# Mutating an antibody Fv against a phage thioredoxin

The target is thioredoxin from Pecentumvirus, possibly a single domain of the protein.

Target sequence: MHSVEVVNKEQLADIVSQDKVVLKFYKDNCSPCKIVGMSIEEASSNIKEDITIANVKLETLGEEAFFDFGIKGTPTLLLVEKGIEKKRHSGFISPDDFQEFVK

Starting Fv, heavy chain (HC) and light chain (LC): VH: QVQLQQSGPRLVRPSQTLSLTCAISGDSINAGNYLWSWIRQSPSRGLEWLGRTYVGTKPFNDYAVSVKSRITVNPDTSRNQFTLQLNSVTPEDTALYYCARTTLTKNSPNSYLFDYWGQGTLVTVSS VL: QSALTQPASVSGSPGQSITISCTGTSSAIGRYSYVNWYQQHPDKAPKVLLYEDSRRPSGVSSRFSGSKSGNTASLTISGLQAEDQADYHCSSEDSDTYIVFGGGTKLTVL

Structure prediction before any mutation:
Amino acid sequence: MHSVEVVNKEQLADIVSQDKVVLKFYKDNCSPCKIVGMSIEEASSNIKEDITIANVKLETLGEEAFFDFGIKGTPTLLLVEKGIEKKRHSGFISPDDFQEFVK
Amino acid sequence: QVQLQQSGPRLVRPSQTLSLTCAISGDSINAGNYLWSWIRQSPSRGLEWLGRTYVGTKPFNDYAVSVKSRITVNPDTSRNQFTLQLNSVTPEDTALYYCARTTLTKNSPNSYLFDYWGQGTLVTVSS
Amino acid sequence: QSALTQPASVSGSPGQSITISCTGTSSAIGRYSYVNWYQQHPDKAPKVLLYEDSRRPSGVSSRFSGSKSGNTASLTISGLQAEDQADYHCSSEDSDTYIVFGGGTKLTVL
Repeated sequence: MHSVEVVNKEQLADIVSQDKVVLKFYKDNCSPCKIVGMSIEEASSNIKEDITIANVKLETLGEEAFFDFGIKGTPTLLLVEKGIEKKRHSGFISPDDFQEFVK
Repeated sequence: QVQLQQSGPRLVRPSQTLSLTCAISGDSINAGNYLWSWIRQSPSRGLEWLGRTYVGTKPFNDYAVSVKSRITVNPDTSRNQFTLQLNSVTPEDTALYYCARTTLTKNSPNSYLFDYWGQGTLVTVSS
Repeated sequence: QSALTQPASVSGSPGQSITISCTGTSSAIGRYSYVNWYQQHPDKAPKVLLYEDSRRPSGVSSRFSGSKSGNTASLTISGLQAEDQADYHCSSEDSDTYIVFGGGTKLTVL
């Protein structure tokens, strides 16, 4: 697994088209966003699949981008495969639950 | 059942350090889905969040800007408690102090809901 | 003063409905910030009344409801009762300053 910080909508569109990506929607001063990031990092040692973790920040991409993905709060995780949303998760997630989430 | 039991001195002189302890029963301070806060209440400023600690896999603290230079929140996992230290107090720090818990849940991204509170400790800062 | 603005006091008669407002900046109250409401009786710690703008915990009467529009959240109490006389606090997570509370509203039931 590897992570990237999304800086614009064009990059986001390219990332979304990949075979398997997790979009993490987050914002500043969001402690559960930090904790979810830690869960993903801990889970990564047990995930051998090369999955992109795309970090999508409210302050960078704006509310319109969040609204377009139906994001209602942070953190929110989307599992996307070849441009198609397969799963979504809001709020706290444990490392074990994240391993299940990406299957 | 979770209970938060507070202790500490109720009178502190100006320029000294205010120290309070919050003992936790019914939960573990280092569970990965809890945040532990200190909040105070005064007639002039109402409720004021001071800071919090997270003790899970990678601990961190967040502090209110207004007190960031003077505050420390210290978890103690062996005693299942956390403390507030507020340095260089003035009479403006006179308040009713609470500790409180936040529970992080899936399908609820709300990280600042205080679902359990200690009994409160009125601390007077006076000569 | 507070980052969230509440009226200092509100009054109503038994059986009436009242609304308490909570107004903030866009960084404090908006589409991606939740507002929580606490009820506090004298000499007691606050307790959760509403969370995530309008959700009600188990044990809280359906007479309490919440809404949010723009940068203003509202707590509505219908069928006002004597035991509703208390202080009411709104709270949010401000992206600039972390966790903030309103100044509180004293509800008097006349």

The target site includes a helical face from Ser31 to Glu42, loops around Asn29 and Lys72, and a strand leading toward Phe92. Binder residues are marked HC or LC and numbered sequentially along each chain. All structures and outcomes here are computed, not measured at the bench. Each trial modifies the reference, the best design so far.

## Trial 1: HC threonine 105 to serine, HC serine 108 to glutamate, LC tyrosine 98 to glutamate

Q: In CDR-H3, HC Thr105 pairs backbones with target Phe92, and HC Ser108 grazes target Ser90. LC Tyr98 rests against target Asn29. What happens to binding?

A: Predicted binding is roughly unchanged, so the reference stays. HC Ser105 keeps the backbone hydrogen bond, which needs no threonine methyl, while LC Glu98 loses contact.

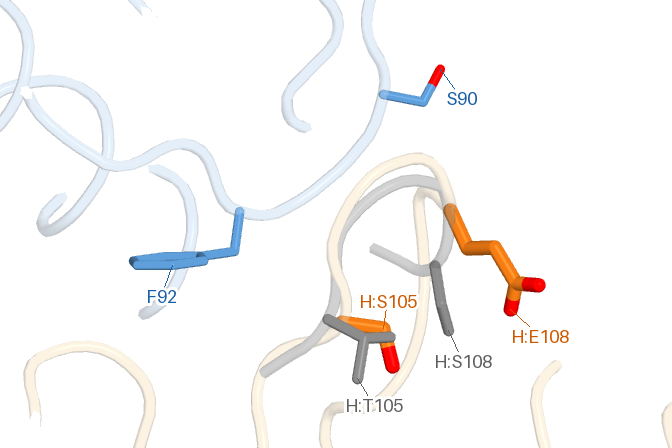
HC threonine 105 to serine and serine 108 to glutamate (old gray, new orange), with target Ser90 and Phe92 (blue). Here and below, any dashes link polar atoms that lie close in one sampled model; the text counts only contacts that most of the models share.

## Trial 2: HC threonine 105 to serine, HC lysine 106 to serine, HC serine 108 to glutamate

Q: HC Lys106 leans on target His89, while HC Thr105 and Ser108 meet target Phe92 and Ser90. Which way does affinity shift?

A: Upward, by prediction; this becomes the reference. HC Ser106 only brushes the target, and HC Tyr112 replaces HC Ser111 against target Pro32. A smaller side chain may let the loop settle, but no mutation is isolated.

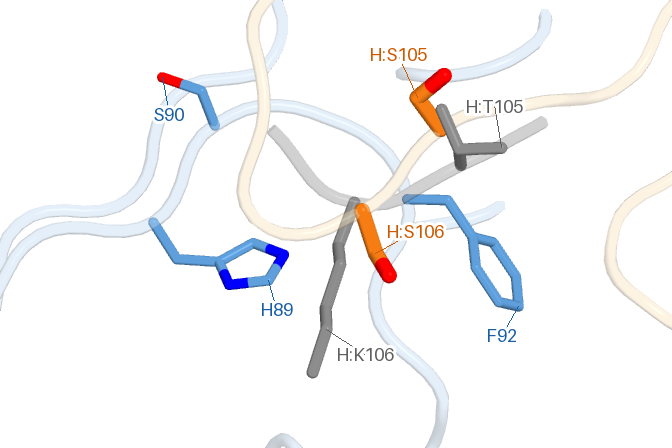
HC lysine 106 to serine and threonine 105 to serine, with target His89, Ser90 and Phe92.

## Trial 3: HC tyrosine 112 to glutamate, LC glutamate 93 to tyrosine, LC aspartate 96 to asparagine

Q: HC Tyr112 meets target Pro32. In CDR-L3, LC Glu93 skims target Lys27, and LC Asp96's backbone hydrogen-bonds to target Asn29. Do we lose affinity?

A: Yes, predicted affinity falls. That bond disappears. HC Glu112 still reaches the proline, but a carboxylate probably suits its nonpolar ring poorly.

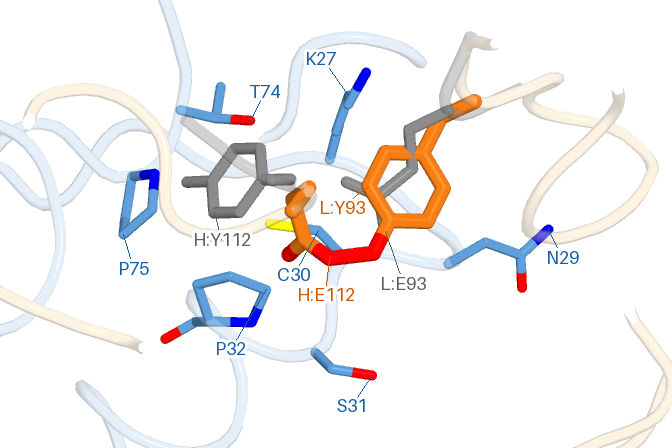
LC glutamate 93 to tyrosine and HC tyrosine 112 to glutamate, with target Lys27, Asn29 and Pro32.

## Trial 4: HC serine 106 to glycine, LC serine 95 to asparagine

Q: HC Ser106 brushes target His89, and LC Ser95's backbone hydrogen-bonds to target Asn29. Is binding tightened or loosened?

A: Greatly loosened, as modelled. LC Asn95 adds a hydrogen bond to target Lys27, while LC Tyr32 loses its own. Glycine may also make CDR-H3 too flexible.

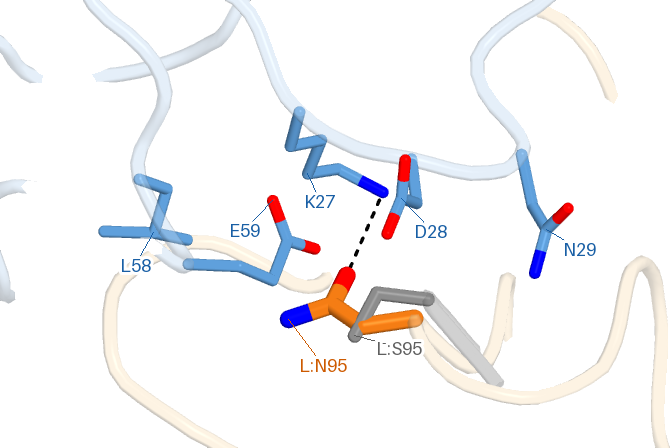
LC serine 95 to asparagine, with target Lys27 and Asn29.

## Trial 5: HC serine 106 to tryptophan, HC tyrosine 112 to valine, LC tyrosine 34 to aspartate

Q: HC Ser106 grazes target Phe92, HC Tyr112 meets target Pro32, and LC Tyr34 hydrogen-bonds to target Lys72's backbone. Should this enhance or reduce affinity?

A: It is expected to reduce it. HC Trp106 lies against target Phe92, but HC Ser105 loses its backbone bond there. HC Val112 and LC Asp34 lose contact, probably being too short.

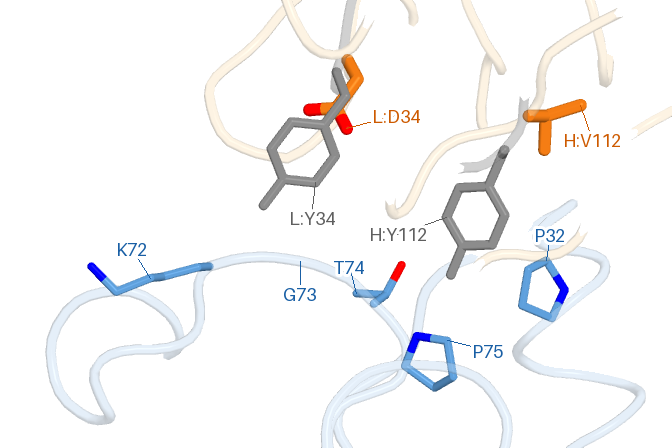
HC tyrosine 112 to valine and LC tyrosine 34 to aspartate, with target Pro32 and Lys72.

## Trial 6: HC phenylalanine 60 to tryptophan, HC serine 106 to leucine, LC serine 95 to glutamine

Q: In CDR-H2, HC Phe60 covers target Ser31, Lys34, Ile35 and Met38. HC Ser106 skims target His89, and LC Ser95 bonds to target Asn29. Does binding drop?

A: Yes, predicted binding drops sharply. The complex cannot be modelled reliably, so contacts offer no explanation. The larger side chains may crowd the interface.

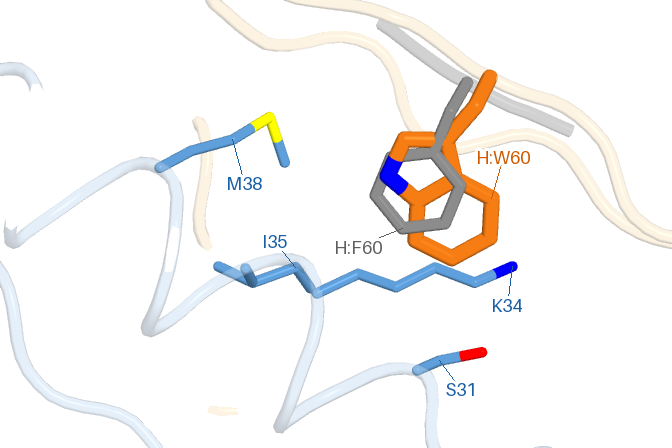
HC phenylalanine 60 to tryptophan, with target Ser31, Lys34, Ile35 and Met38.

## Trial 7: LC glutamate 93 to leucine, LC tyrosine 98 to glutamate

Q: LC Glu93 grazes target Lys27, while LC Tyr98 rests on and hydrogen-bonds to target Asn29. What happens to binding?

A: It is predicted to get much weaker. LC Leu93 meets target Asn29, but LC Glu98 disengages and HC Tyr112 leaves target Pro32. Both variants replacing LC Glu93 fare worse, so its charge may matter.

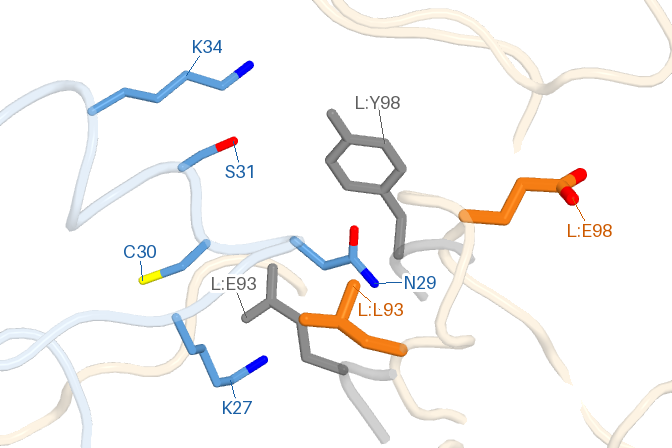
LC glutamate 93 to leucine and tyrosine 98 to glutamate, with target Lys27 and Asn29.

## Trial 8: LC tyrosine 32 to histidine, LC tyrosine 34 to aspartate, LC aspartate 94 to glutamate

Q: In CDR-L1, LC Tyr32 nestles among target Leu58, Glu63, Phe66, Ile71 and Lys72, and both tyrosines hydrogen-bond to target backbone. LC Asp94 brushes target Asn29. Which way does affinity move?

A: Downward, by prediction. LC His32 retains only target Leu58 and Glu63, and neither new acid holds a contact. Losing the tyrosines' reach and hydroxyls is a plausible cause.

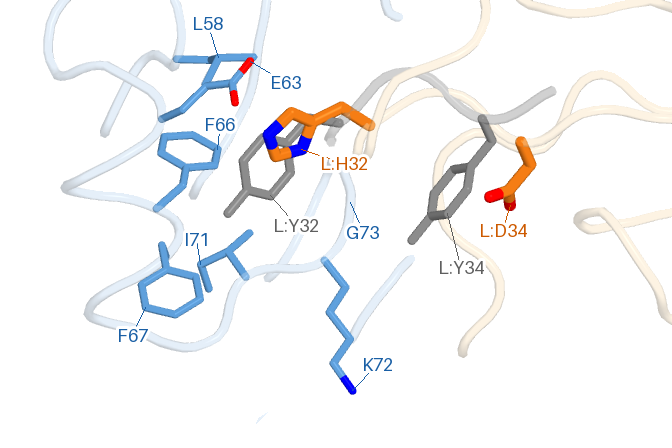
LC tyrosine 32 to histidine and tyrosine 34 to aspartate, with target Leu58, Ile71 and Lys72.

## Trial 9: HC tyrosine 34 to alanine, HC asparagine 107 to aspartate, HC asparagine 110 to aspartate

Q: HC Tyr34 has no lasting target contact, HC Asn107 hydrogen-bonds to target His89, and HC Asn110 skims target Pro32 and Thr74. Do we lose affinity?

A: No, predicted affinity is about kept, and the reference stays. HC Asp107 loses the bond, while HC Asp110 settles against target Pro32, perhaps compensating.

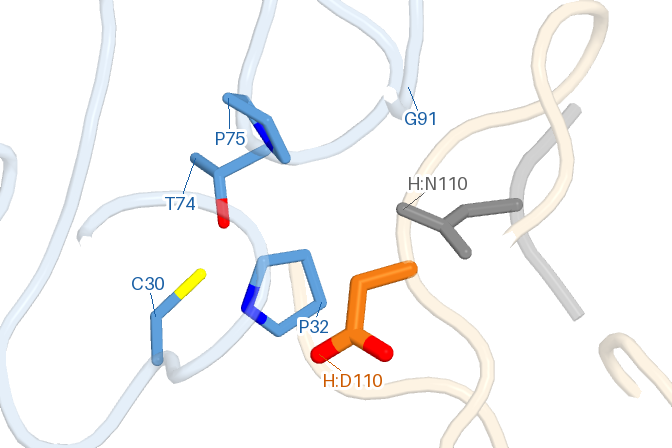
HC asparagine 110 to aspartate, with target Pro32 and Thr74.

## Trial 10: HC threonine 57 to serine, HC asparagine 107 to threonine, LC threonine 97 to glycine

Q: HC Thr57 grazes target Glu42, HC Asn107 bonds to target His89, and LC Thr97 brushes target Asn29. Is binding tightened or loosened?

A: Tightened, as modelled; this becomes the reference. The new residues touch only lightly. HC Pro109 gains packing against target Thr74, but other contacts vanish, leaving the improvement unexplained.

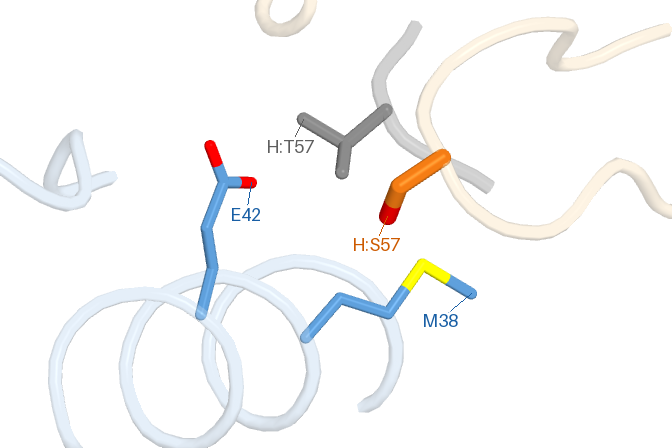
HC threonine 57 to serine, with target Met38 and Glu42.

## Trial 11: HC threonine 103 to leucine, HC phenylalanine 114 to leucine, LC proline 57 to alanine

Q: These CDR-H3 and CDR-L2 residues lack consistent target contact. Should mutating them enhance or reduce affinity?

A: A reduction is expected. The replacements also stay clear of the target, so the cause may be indirect, such as altered loop support.

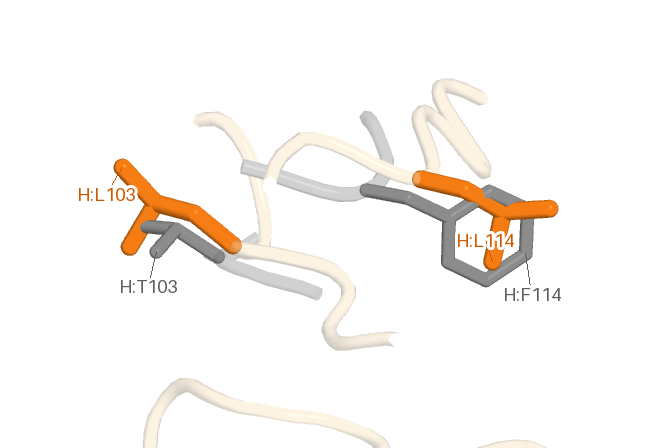
HC threonine 103 to leucine and phenylalanine 114 to leucine, with no target residue nearby.

## Trial 12: HC tyrosine 54 to phenylalanine, HC threonine 107 to valine, LC tyrosine 32 to phenylalanine

Q: HC Tyr54 lies against target Ile35 and Met38, HC Thr107 skims target Ser90, and LC Tyr32 now meets target Lys72 and Gly73. Does binding drop?

A: Yes, steeply, by prediction. LC Phe32 packs more broadly, but HC Phe54 loses target Met38, HC Val107 disengages, and CDR-H3's backbone bonds to target His89 and Phe92 break. Each mutation removes a hydroxyl, and some of these may position the loops.

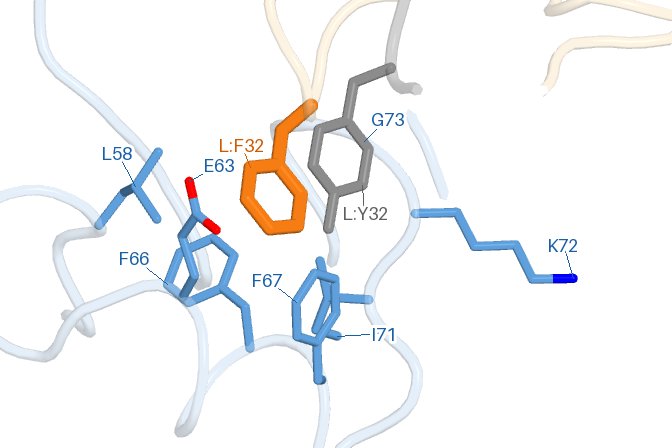
LC tyrosine 32 to phenylalanine, with target Phe66, Ile71 and Lys72.

## Trial 13: HC serine 57 to methionine, HC leucine 113 to arginine

Q: HC Ser57 grazes target Met38 and Glu42, while HC Leu113 has no stable target contact. Which way does affinity shift?

A: Predicted affinity rises; this becomes the reference. HC Met57 reaches target Met38, Ser39 and Pro95, a patch that may suit its long nonpolar side chain. HC Arg113 stays off the target but could contribute indirectly.

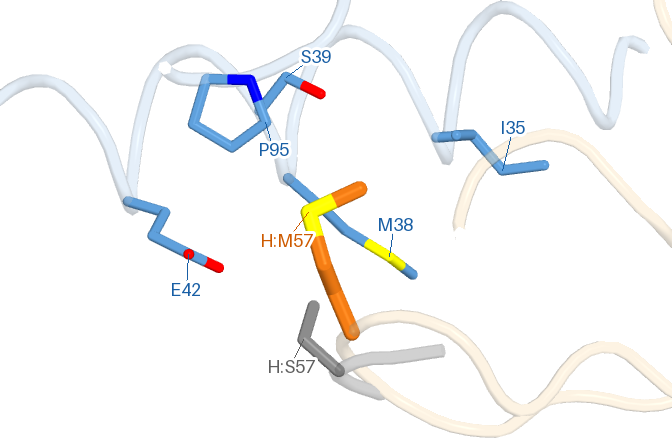
HC serine 57 to methionine, with target Met38, Ser39 and Pro95.

## Trial 14: HC tyrosine 34 to leucine, HC methionine 57 to serine, LC aspartate 96 to asparagine

Q: HC Met57 covers that patch, HC Tyr34 stays off the target, and LC Asp96 brushes target Asn29. Do we lose affinity?

A: No, computed affinity roughly holds, and the reference stays. HC Ser57 gives up the packing, so either methionine contributes little or the other mutations compensate.

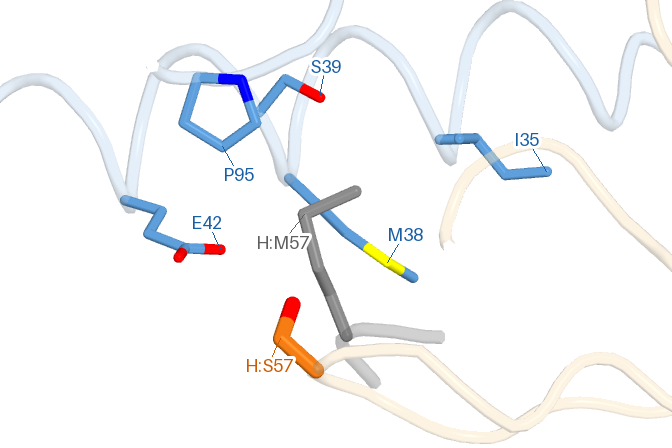
HC methionine 57 to serine, with target Met38, Glu42 and Pro95.

## Trial 15: HC asparagine 110 to leucine, LC glycine 97 to alanine

Q: HC Asn110 now pairs backbones with target Thr74, and LC Gly97 skims target Asn29. Is binding tightened or loosened?

A: Loosened, as modelled. HC Leu110 touches target Thr74 without the bond, and HC Pro109 leaves target Gly73 and Thr74, suggesting a displaced loop. LC Ala97 still touches lightly.

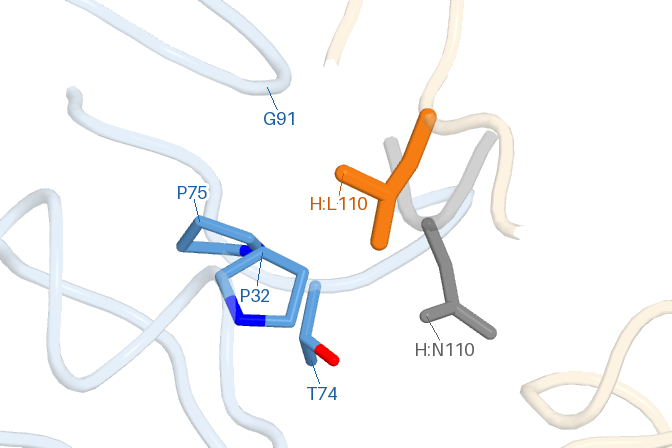
HC asparagine 110 to leucine, with target Thr74 and Pro75.

## Trial 16: HC methionine 57 to isoleucine, HC lysine 58 to isoleucine

Q: Both residues rest on target Met38, and HC Lys58 forms a salt bridge with target Glu41. Should this enhance or reduce affinity?

A: It is expected to reduce it. The isoleucines preserve the packing, making the lost salt bridge the likelier cause.

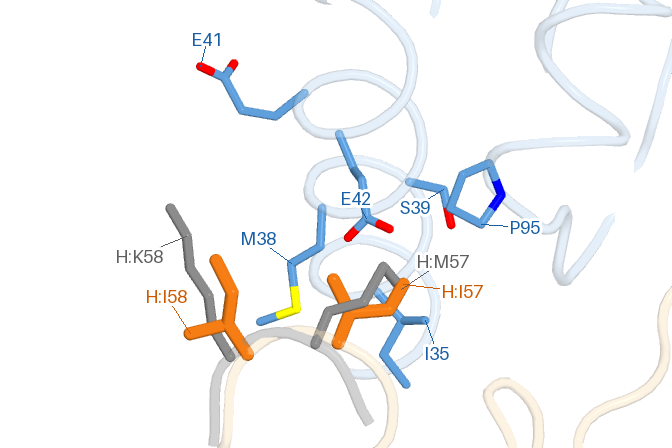
HC methionine 57 to isoleucine and lysine 58 to isoleucine, with target Met38 and Glu41.

## Trial 17: HC tyrosine 112 to glutamate, LC serine 95 to glycine

Q: HC Tyr112 leans on target Pro32, and LC Ser95 grazes target Lys27 and Asn29. Does binding drop?

A: Yes, predicted binding drops. LC Gly95 gains a backbone bond to target Asn29, but HC Glu112 leaves the proline, which probably favors an aromatic partner.

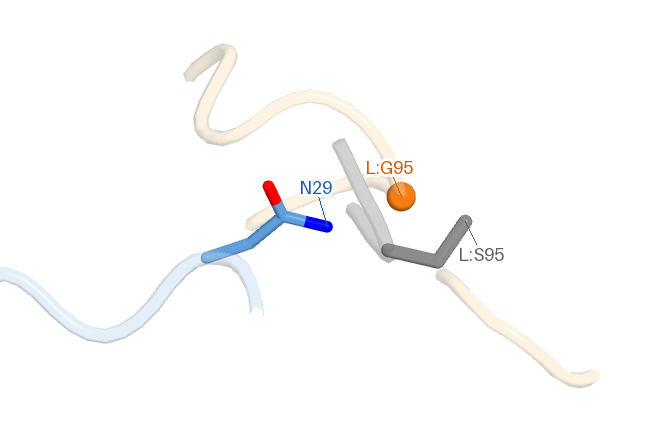
LC serine 95 to glycine near target Asn29, with the old binder overlaid on the new pose.

## What this target wants

The best design comes from trial 13 and is predicted to bind far better than the start. It carries HC Met57, Ser105, Ser106, Thr107, Glu108 and Arg113, plus LC Gly97.

Final sequence: VH: QVQLQQSGPRLVRPSQTLSLTCAISGDSINAGNYLWSWIRQSPSRGLEWLGRTYVGMKPFNDYAVSVKSRITVNPDTSRNQFTLQLNSVTPEDTALYYCARTTLSSTEPNSYRFDYWGQGTLVTVSS VL: QSALTQPASVSGSPGQSITISCTGTSSAIGRYSYVNWYQQHPDKAPKVLLYEDSRRPSGVSSRFSGSKSGNTASLTISGLQAEDQADYHCSSEDSDGYIVFGGGTKLTVL

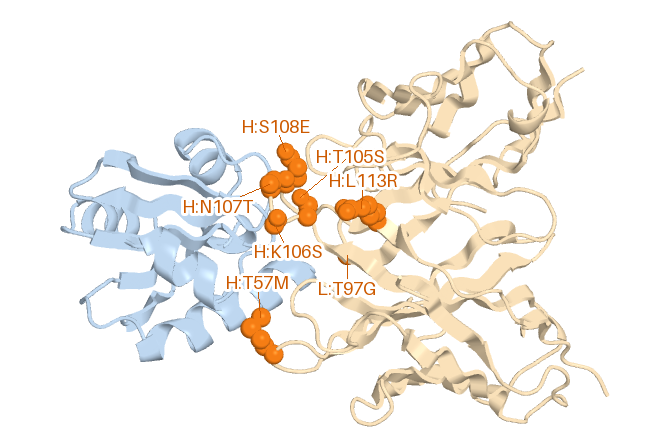
The final complex, target pale blue and binder pale orange, with mutated side chains as orange spheres.

Because mutations come in groups, individual preferences are inferences. Along the target helix, the predictions favor aromatic HC Tyr54 and Phe60 against target Ile35, positive HC Lys58 opposite target Glu41, and polar HC Arg52 and Asp62 bonding to target Ser31. HC position 57 accepts methionine or serine.

In CDR-H3, they favor small HC Ser105 and Ser106 and polar HC Asn110, whose backbones bond to target Phe92, His89 and Thr74, with HC Leu104, Pro109 and Tyr112 supplying packing. They also favor keeping LC Tyr32, Tyr34, Glu93 and Ser95.

They disfavor glutamate at HC 112, glycine or bulky nonpolar residues at HC 106, and extra packing that comes at the expense of backbone hydrogen bonds.